# Shaping a minibinder against a bacterial PhoH-like protein

The target was a bacterial PhoH-like domain-containing protein, possibly a single domain of it: MSTLTVEHFEDYYDKKNEKEYSKFNKRRQRKQRTQKRDSLELRTISPMTENQSAAFALFDKGDNLMLHGVAGTGKTFISLYLALDELMNGSDLLDKIIIVRSVVPTRDIGFLPGKESEKMAVYEQPYKAICSQITNRGDGYDILKTKGKIEFISTSFIRGNTYDDSIIIIDEFQNMTDSEINSIMTRVGANSRVIVCGDFRQTDLTKPHEQSGAKLLLQLWSRMGYGNSNVEFEMNDIVRSGFVRQWIEARDEMNLV

The starting design was a minibinder of 63 residues: MEEPFKVFENEEEAREFLEEYALSAFPFLDEDGRKAYLVEMPDGEYYVAVKEGDKFKLYPVKQ

Folding the sequences together gives this model.
């Protein structure tokens, strides 16, 4: 056993390596901490209902997708999850997700303006909650926005270039005019996909036929060959309060919407 | 990790609570195959109800 000679050489070598190892570890630890703080992982979520499964399957085919039906049925959740899964775990060519809403206070007494950012924040709350849940981080949405991976746009501010390499989520389309929908659709660019989310049934309450573009959207969707790329969500796709359920059922029985 | 806001003995009890108090509850399966609900409550806050063992637990959504 040549312990003294080996230990002396290893001791010298260890001291030199320890200094360089310390510098290397400090850089590596700092890099790892930055990655951990700024990197997001998407939870793996599976569909529970047949309609949820259909949405997943249609999205996997690569076509544009329409999700419609009763409010609160998770259309936005599924749209955002599928888009983020594709962005983070799927296509290397996809650059970002663009969420489009109408930010017009149609039922709001919003004659008193807040700052535009404050008005936008209210409309972004659902997307923040969804991202928080599916990334398991409260700042998930804000991180994605800061990295340029999610962009929230009001229909009032659609301007400029074509949206290439994007998944565009057009949310609450029943609250959009034909002109607004057309403005979005004409900006869908190369390697881009569209997910439209909304509710055709609400149009009898919230749209005199002259105001909403939802019926025309459905007609164009079918004419463009996407007639089979839609999922209608129903009340069995969600748990609703008993009062809300009774309200909706009573309106249906009275041939309202 | 977090303490639940409420614990239910089973799914039926959880669904009865959600049907009485929640504005909506969207069902999904998490990464472990557990039943879960994304819950919107009337106070404007979001919660997650998750099956954990034989019980269901309601947690606030992280902010």
């Amino acid at each position: 056993m040549s312990t003294l000679t080996v230990e002396h050489f290893e001791d010298y070598y260890d001291k030199k390596n320890e200094k360089e190892y310390s510098k290397f570890n400090k850089r590596r630890q700092r890099k790892q901490r930055t990655q951990k703080r700024d990197s997001l992982e998407l939870r793996t979520i599976s569909p529970m209902t047949e309609n949820q499964s259909a949405a997943f399957a249609l999205f996997d085919k690569g076509d544009n997708l329409m999700l419609h039906g009763v409010a609160g049925t998770g259309k936005t959740f599924i749209s955002l999850y599928l888009a983020l899964d594709e962005l983070m775990n799927g296509s290397d060519l996809l650059d970002k997700i663009i969420i489009v809403r109408s930010v017009v206070p149609t039922r709001d007494i919003g004659f008193l303006p807040g700052k535009e950012s404050e008005k936008m924040a209210v409309y972004e709350q659902p997307y923040k909650a969804i991202c928080s849940q599916i990334t398991n981080r409260g700042d998930g949405y804000d991180i994605l926005k800061t990295k340029g991976k999610i962009e929230f746009i009001s229909t009032s501010f659609i301007r400029g270039n074509t949206y290439d390499d994007s998944i565009i989520i057009i949310d609450e389309f029943q609250n959009m005019t034909d002109s607004e929908i057309n403005s979005i659709m004409t900006r869908v660019g190369a390697n881009s996909r569209v997910i439209v989310c909304g509710d055709f049934r609400q149009t009898d309450l919230t749209k005199p036929h002259e105001q909403s573009g939802a019926k025309l959207l459905l007609q164009l969707w079918s004419r463009m060959g996407y007639g089979n790329s839609n999922v209608e969500f129903e009340m069995n796709d969600i748990v609703r309060s008993g009062f809300v359920r009774q309200w909706i059922e009573a309106r249906d029985e009275m041939n309202l919407v | 990790m977090e303490e639940p806001f409420k614990v239910f003995e089973n799914e039926e009890e959880a669904r009865e609570f959600l049907e009485e108090y929640a504005l909506s509850a969207f069902p999904f399966l998490d990464e472990d195959g557990r039943k879960a609900y994304l819950v919107e409550m009337p106070d404007g806050e979001y919660y997650v109800a998750v099956k954990e063992g034989d019980k269901f637990k309601l947690y606030p959504v992280k902010q």

The site included the target's Arg43 to Thr49 loop, the region from Ala71 to Ile78, a helix carrying Ala129 and Gln133, and the Ile238 to Ser241 loop. The binder laid its second strand across this surface, with its third and fourth strands alongside. Every structure and effect described here came from computation, not from experiment.

Each variant was made from the parent, meaning the best design up to that point.

## The second strand and the periphery

The first replacement, proline 27 to phenylalanine, ranked worse. The binder's proline had rested against target Met48 and Asp237, with a hydrogen bond from its backbone to Gln52. The variant could not be placed reliably, so a poor fit for the larger ring was only a possible explanation.

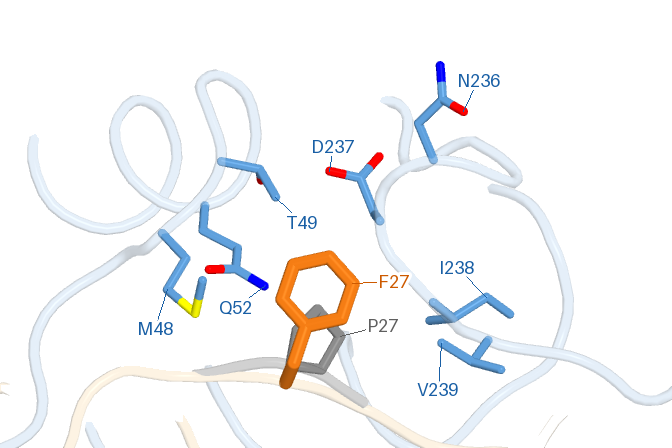
Proline 27 to phenylalanine, with the old side chain gray, the new one orange, and target residues including Met48, Gln52 and Asp237 blue. Throughout, dashed lines are the polar contacts of just the one model drawn; the text counts only contacts that most of the models share.

Changing lysine 57 to tyrosine left the ranking essentially unchanged, and the parent was kept. Neither side chain, out on the binder's fifth strand, made lasting contact with the target.

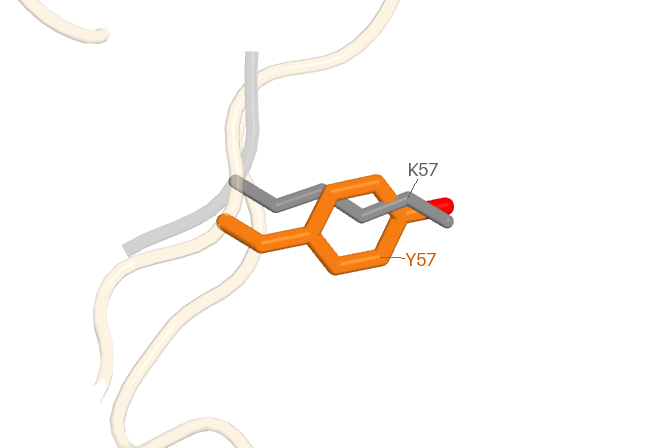
Lysine 57 to tyrosine, with no target residue near enough to draw.

Glutamate 31 to phenylalanine performed about as well as the parent in silico and was not adopted. This loop glutamate had formed a salt bridge with target Arg43 and a backbone hydrogen bond with Thr44. Its charge was perhaps dispensable, although the variant's position was uncertain.

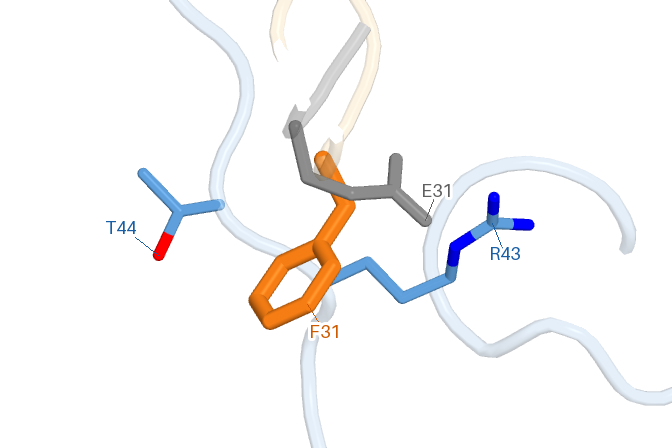
Glutamate 31 to phenylalanine, beside target Arg43 and Thr44.

## Around target Met48 and Ser241

Predicted affinity decreased with lysine 35 to isoleucine. On the binder's third strand, the lysine had lain against target Met48. A shorter, branched side chain may have lacked the reach, but no dependable model confirmed this.

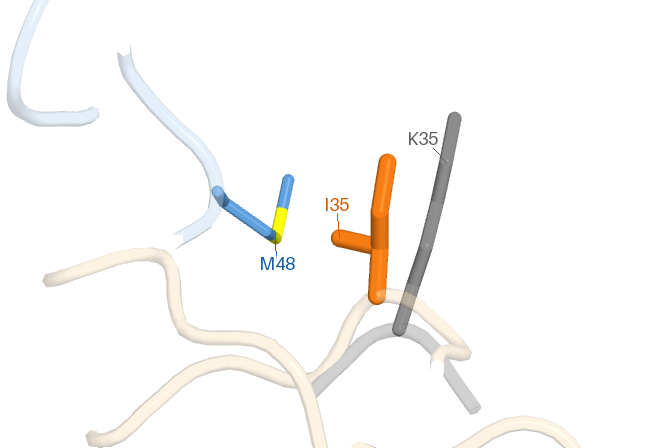
Lysine 35 to isoleucine, overlaid on the parent's pose next to target Met48.

Alanine 22 to tryptophan underperformed in silico. The alanine, in a binder loop, had only grazed target Ser241, and where the bulky indole would sit remained unresolved.

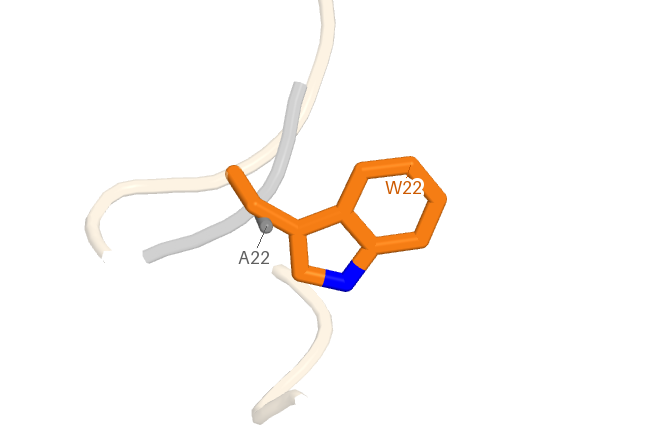
Alanine 22 to tryptophan, with no target residue within drawing range.

At the same position, alanine 22 to glutamate ranked worse. Again no trustworthy arrangement emerged. Since both an aromatic and an acid fared poorly, the loop may have preferred a small residue, though its faint contact explained little.

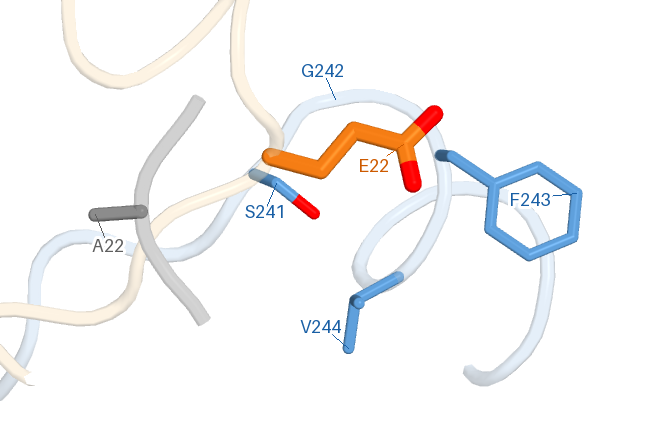
Alanine 22 to glutamate, overlaid on the parent's pose near target Ser241 through Val244.

Pairing lysine 35 to tyrosine with leucine 38 to glutamate was expected to reduce affinity. These third-strand positions had touched target Met48 and Phe77, respectively. A charge beside that phenyl ring was plausibly costly, but the geometry was uncertain and the two effects could not be separated.

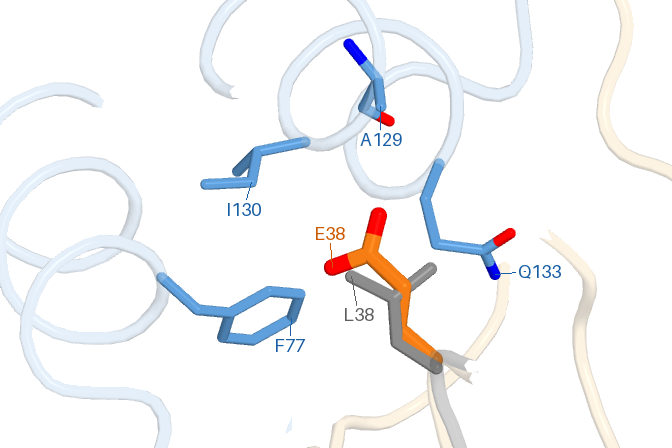
Leucine 38 to glutamate, overlaid on the parent's pose among target Phe77, Ala129, Ile130 and Gln133.

The variant combining glutamate 19 to glutamine and proline 27 to serine underperformed in silico. Binder Glu19, in the first helix, had bonded to target Gly242 through its backbone, which glutamine could in principle also do. No clear binding mode was found. Both variants lacking Pro27 had now ranked worse, hinting that its ring mattered, though the glutamine could have contributed here.

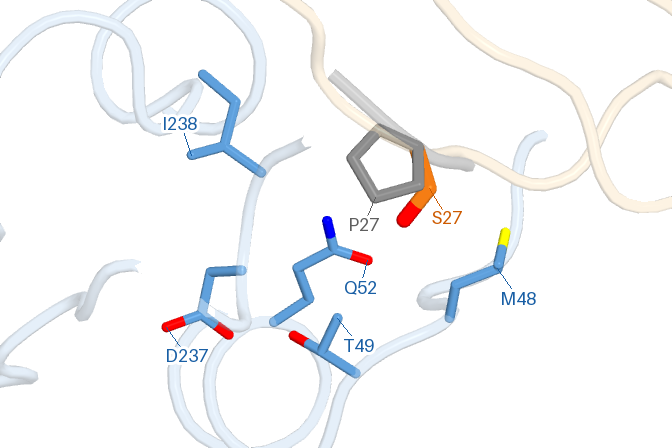
Proline 27 to serine, overlaid on the parent's pose by target Met48, Gln52 and Asp237.

## Along the target's Arg43 to Met48 stretch

With leucine 29 to tryptophan, predicted affinity increased greatly, and this variant became the parent. The second-strand leucine had leaned on target Ser46 and Met48. Tryptophan kept the backbone hydrogen bond to Ser46 and the contact with Met48, whose flexible, sulfur-bearing side chain may have suited a broad aromatic face.

The binder also shifted. Its Phe28 and Leu38 reached target Arg43, and its Tyr46 met target Ser132, while its Glu31 lost the bonds to target Arg43 and Thr44. The benefit may therefore have come partly from repositioning.

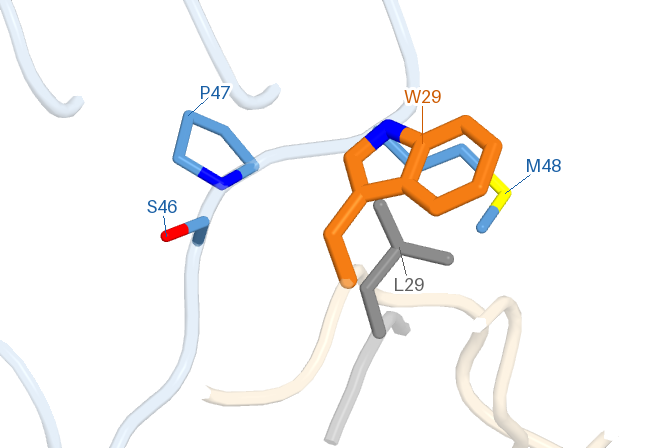
Leucine 29 to tryptophan, beside target Ser46, Pro47 and Met48.

Valine 61 to glutamate ranked worse than this new parent. Near the binder's C terminus, it exchanged contact with target Asn136 for a salt bridge to Arg43. Meanwhile, binder Leu38, Tyr46 and Lys62 lost their respective links to target Gln133, Ser132 and Gly138. The new charge pair apparently did not repay those losses.

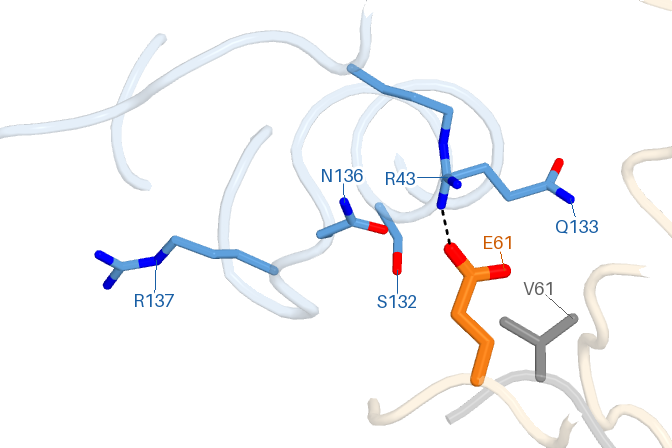
Valine 61 to glutamate, with target Arg43, Ser132, Gln133 and Asn136.

Together, phenylalanine 28 to valine and glutamate 40 to histidine were expected to reduce affinity sharply. Binder Phe28 had pressed against target Arg43 and Ile45, whereas binder Glu40 had merely brushed target Gln133. Losing the ring seemed the likelier cause, but neither replacement was tested alone, and the complex could not be modelled with confidence.

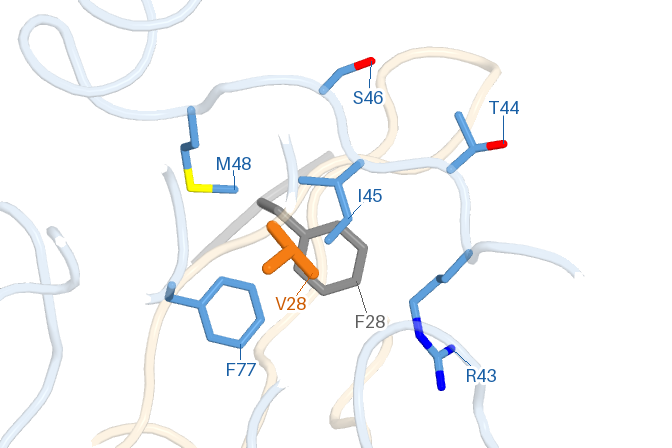
Phenylalanine 28 to valine, overlaid on the parent's pose near target Arg43, Ile45 and Phe77.

Next came glutamate 31 to isoleucine with lysine 62 to arginine, which ranked far worse. In the parent's loops, Glu31 had touched target Thr44, and Lys62 had shared a backbone hydrogen bond with target Gly138. The variant's placement was unreliable, and those modest contacts did not explain so large a drop.

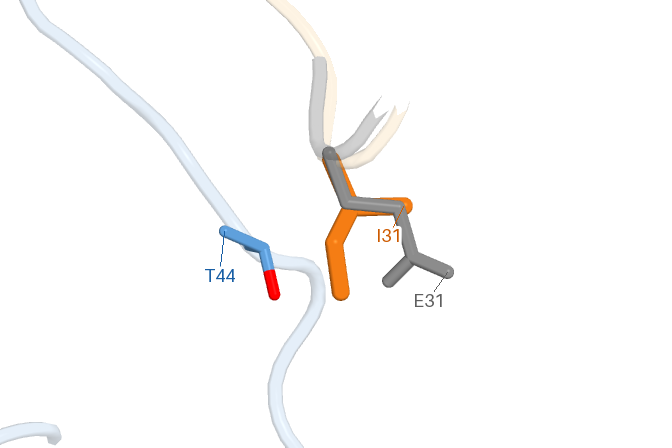
Glutamate 31 to isoleucine, overlaid on the parent's pose beside target Thr44.

## The target's glycine-rich turn and neighboring helices

Valine 7 to isoleucine plus serine 24 to glutamate outperformed the parent in silico, and both were carried forward. Binder position 7, on the first strand, had no persistent target contact before or after. On the second strand, Ser24 had touched only target Ile238. Glutamate kept that contact, hydrogen-bonded to the backbone of target Gly72, Thr73 and Gly74, and formed a salt bridge with Arg240.

Glycine-rich turns often cradle anions with their backbone amides, so the glutamate was the more plausible contributor, although no variant isolated it. The binder moved as well, bringing its Phe26 against target Ala71 and Phe233, and its Phe28 from target Arg43 to Phe77.

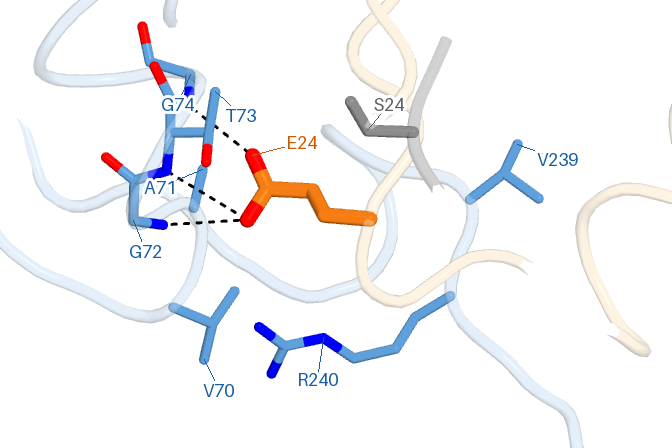
Serine 24 to glutamate, with target Gly72, Thr73, Gly74 and Arg240.

Leucine 38 to phenylalanine was expected to enhance affinity and gave the next parent. Where the leucine had met only target Phe77, the ring also reached Thr73, Ala129, Ile130 and Gln133, probably filling the space between the helices more completely. As the binder settled, its Ala22 gained a backbone hydrogen bond with target Ser241, and its Phe26 left target Ala71 and Ile238.

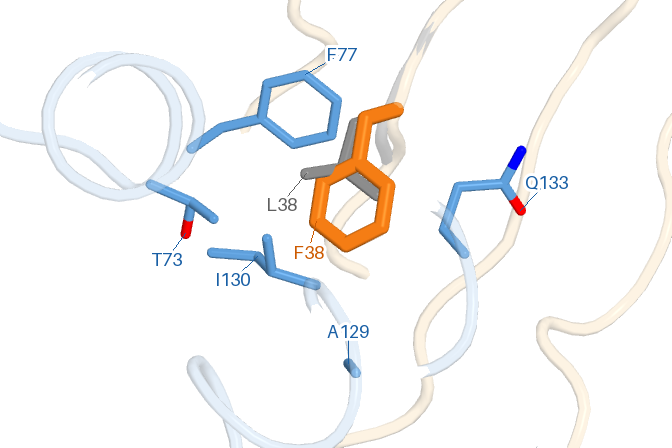
Leucine 38 to phenylalanine, among target Thr73, Phe77, Ala129, Ile130 and Gln133.

Predicted affinity decreased steeply with phenylalanine 38 to valine and tyrosine 46 to isoleucine. Binder Phe38 had spanned two target helices, and Tyr46, on the fourth strand, had covered target Gln125, Pro126 and Ala129. Each smaller residue reached only target Gln133. The binder shifted, and its Glu24 lost the hydrogen bonds to target Thr73 and Gly74, suggesting that one or both rings had helped hold the carboxylate in place.

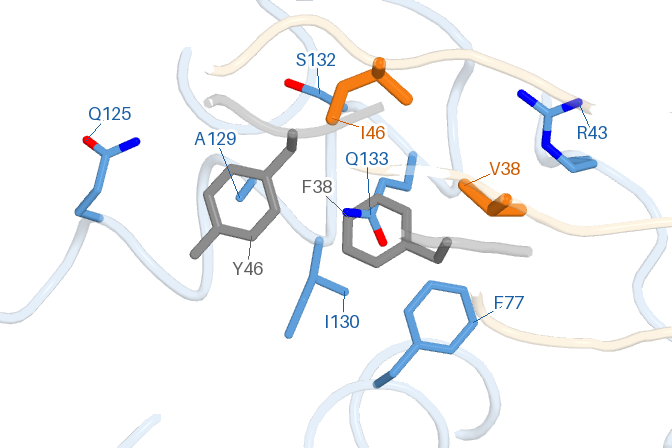
Phenylalanine 38 to valine and tyrosine 46 to isoleucine, with target Phe77, Gln125, Ala129 and Gln133.

A double reversion, tryptophan 29 to leucine and phenylalanine 38 to leucine, ranked worse. Binder Leu29 retained the contacts with target Ser46 and Met48, but Leu38 again reached only target Phe77. The salt bridge from binder Glu31 to target Arg43 returned without making up the difference. This agreed with the earlier gains from each aromatic, without showing which loss cost more.

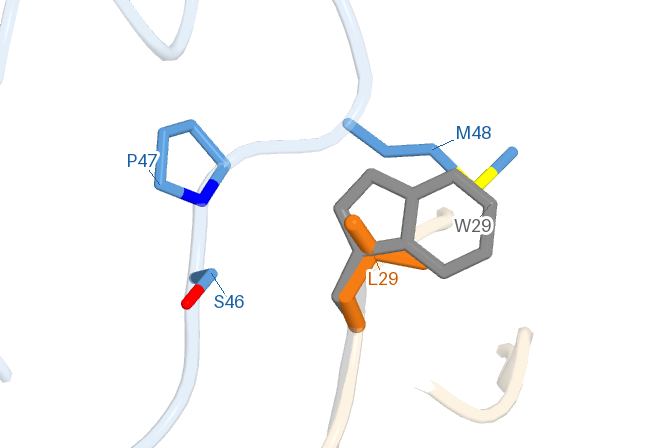
Tryptophan 29 to leucine, with the parent overlaid on the variant's pose beside target Ser46, Pro47 and Met48.

## The interface as a whole

The best design carried valine 7 to isoleucine, serine 24 to glutamate, leucine 29 to tryptophan and leucine 38 to phenylalanine. It ranked far better than the start, and its interface was predicted with confidence.

Its sequence was: MEEPFKIFENEEEAREFLEEYALEAFPFWDEDGRKAYFVEMPDGEYYVAVKEGDKFKLYPVKQ

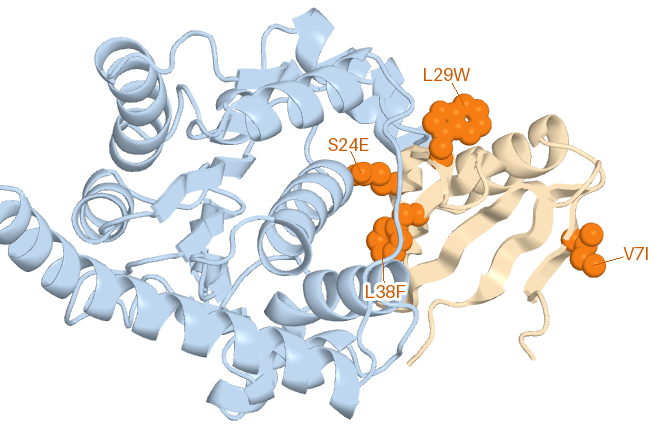
The final complex, with the target pale blue, the binder pale orange, and side chains that differ from the start as orange spheres.

The predictions favored a binder whose second strand made backbone hydrogen bonds to target Val239, Gln52 and Ser46. Along that strand, they favored a glutamate at 24 facing the glycine-rich turn, a proline at 27, and a tryptophan at 29 against target Met48. Binder Phe26, never varied, and Phe28 supplied hydrophobic contact around target Phe77. On the neighboring strands, the preferred design had phenylalanine at 38 between the target's helices and kept Lys35 and Tyr46.

The predictions argued against enlarging binder Ala22, replacing Pro27 or Lys35, and gaining a peripheral salt bridge at the expense of existing contacts. They also disfavored small branched residues at 28, 38 and 46 and an acid at 38, though that evidence came only from paired replacements.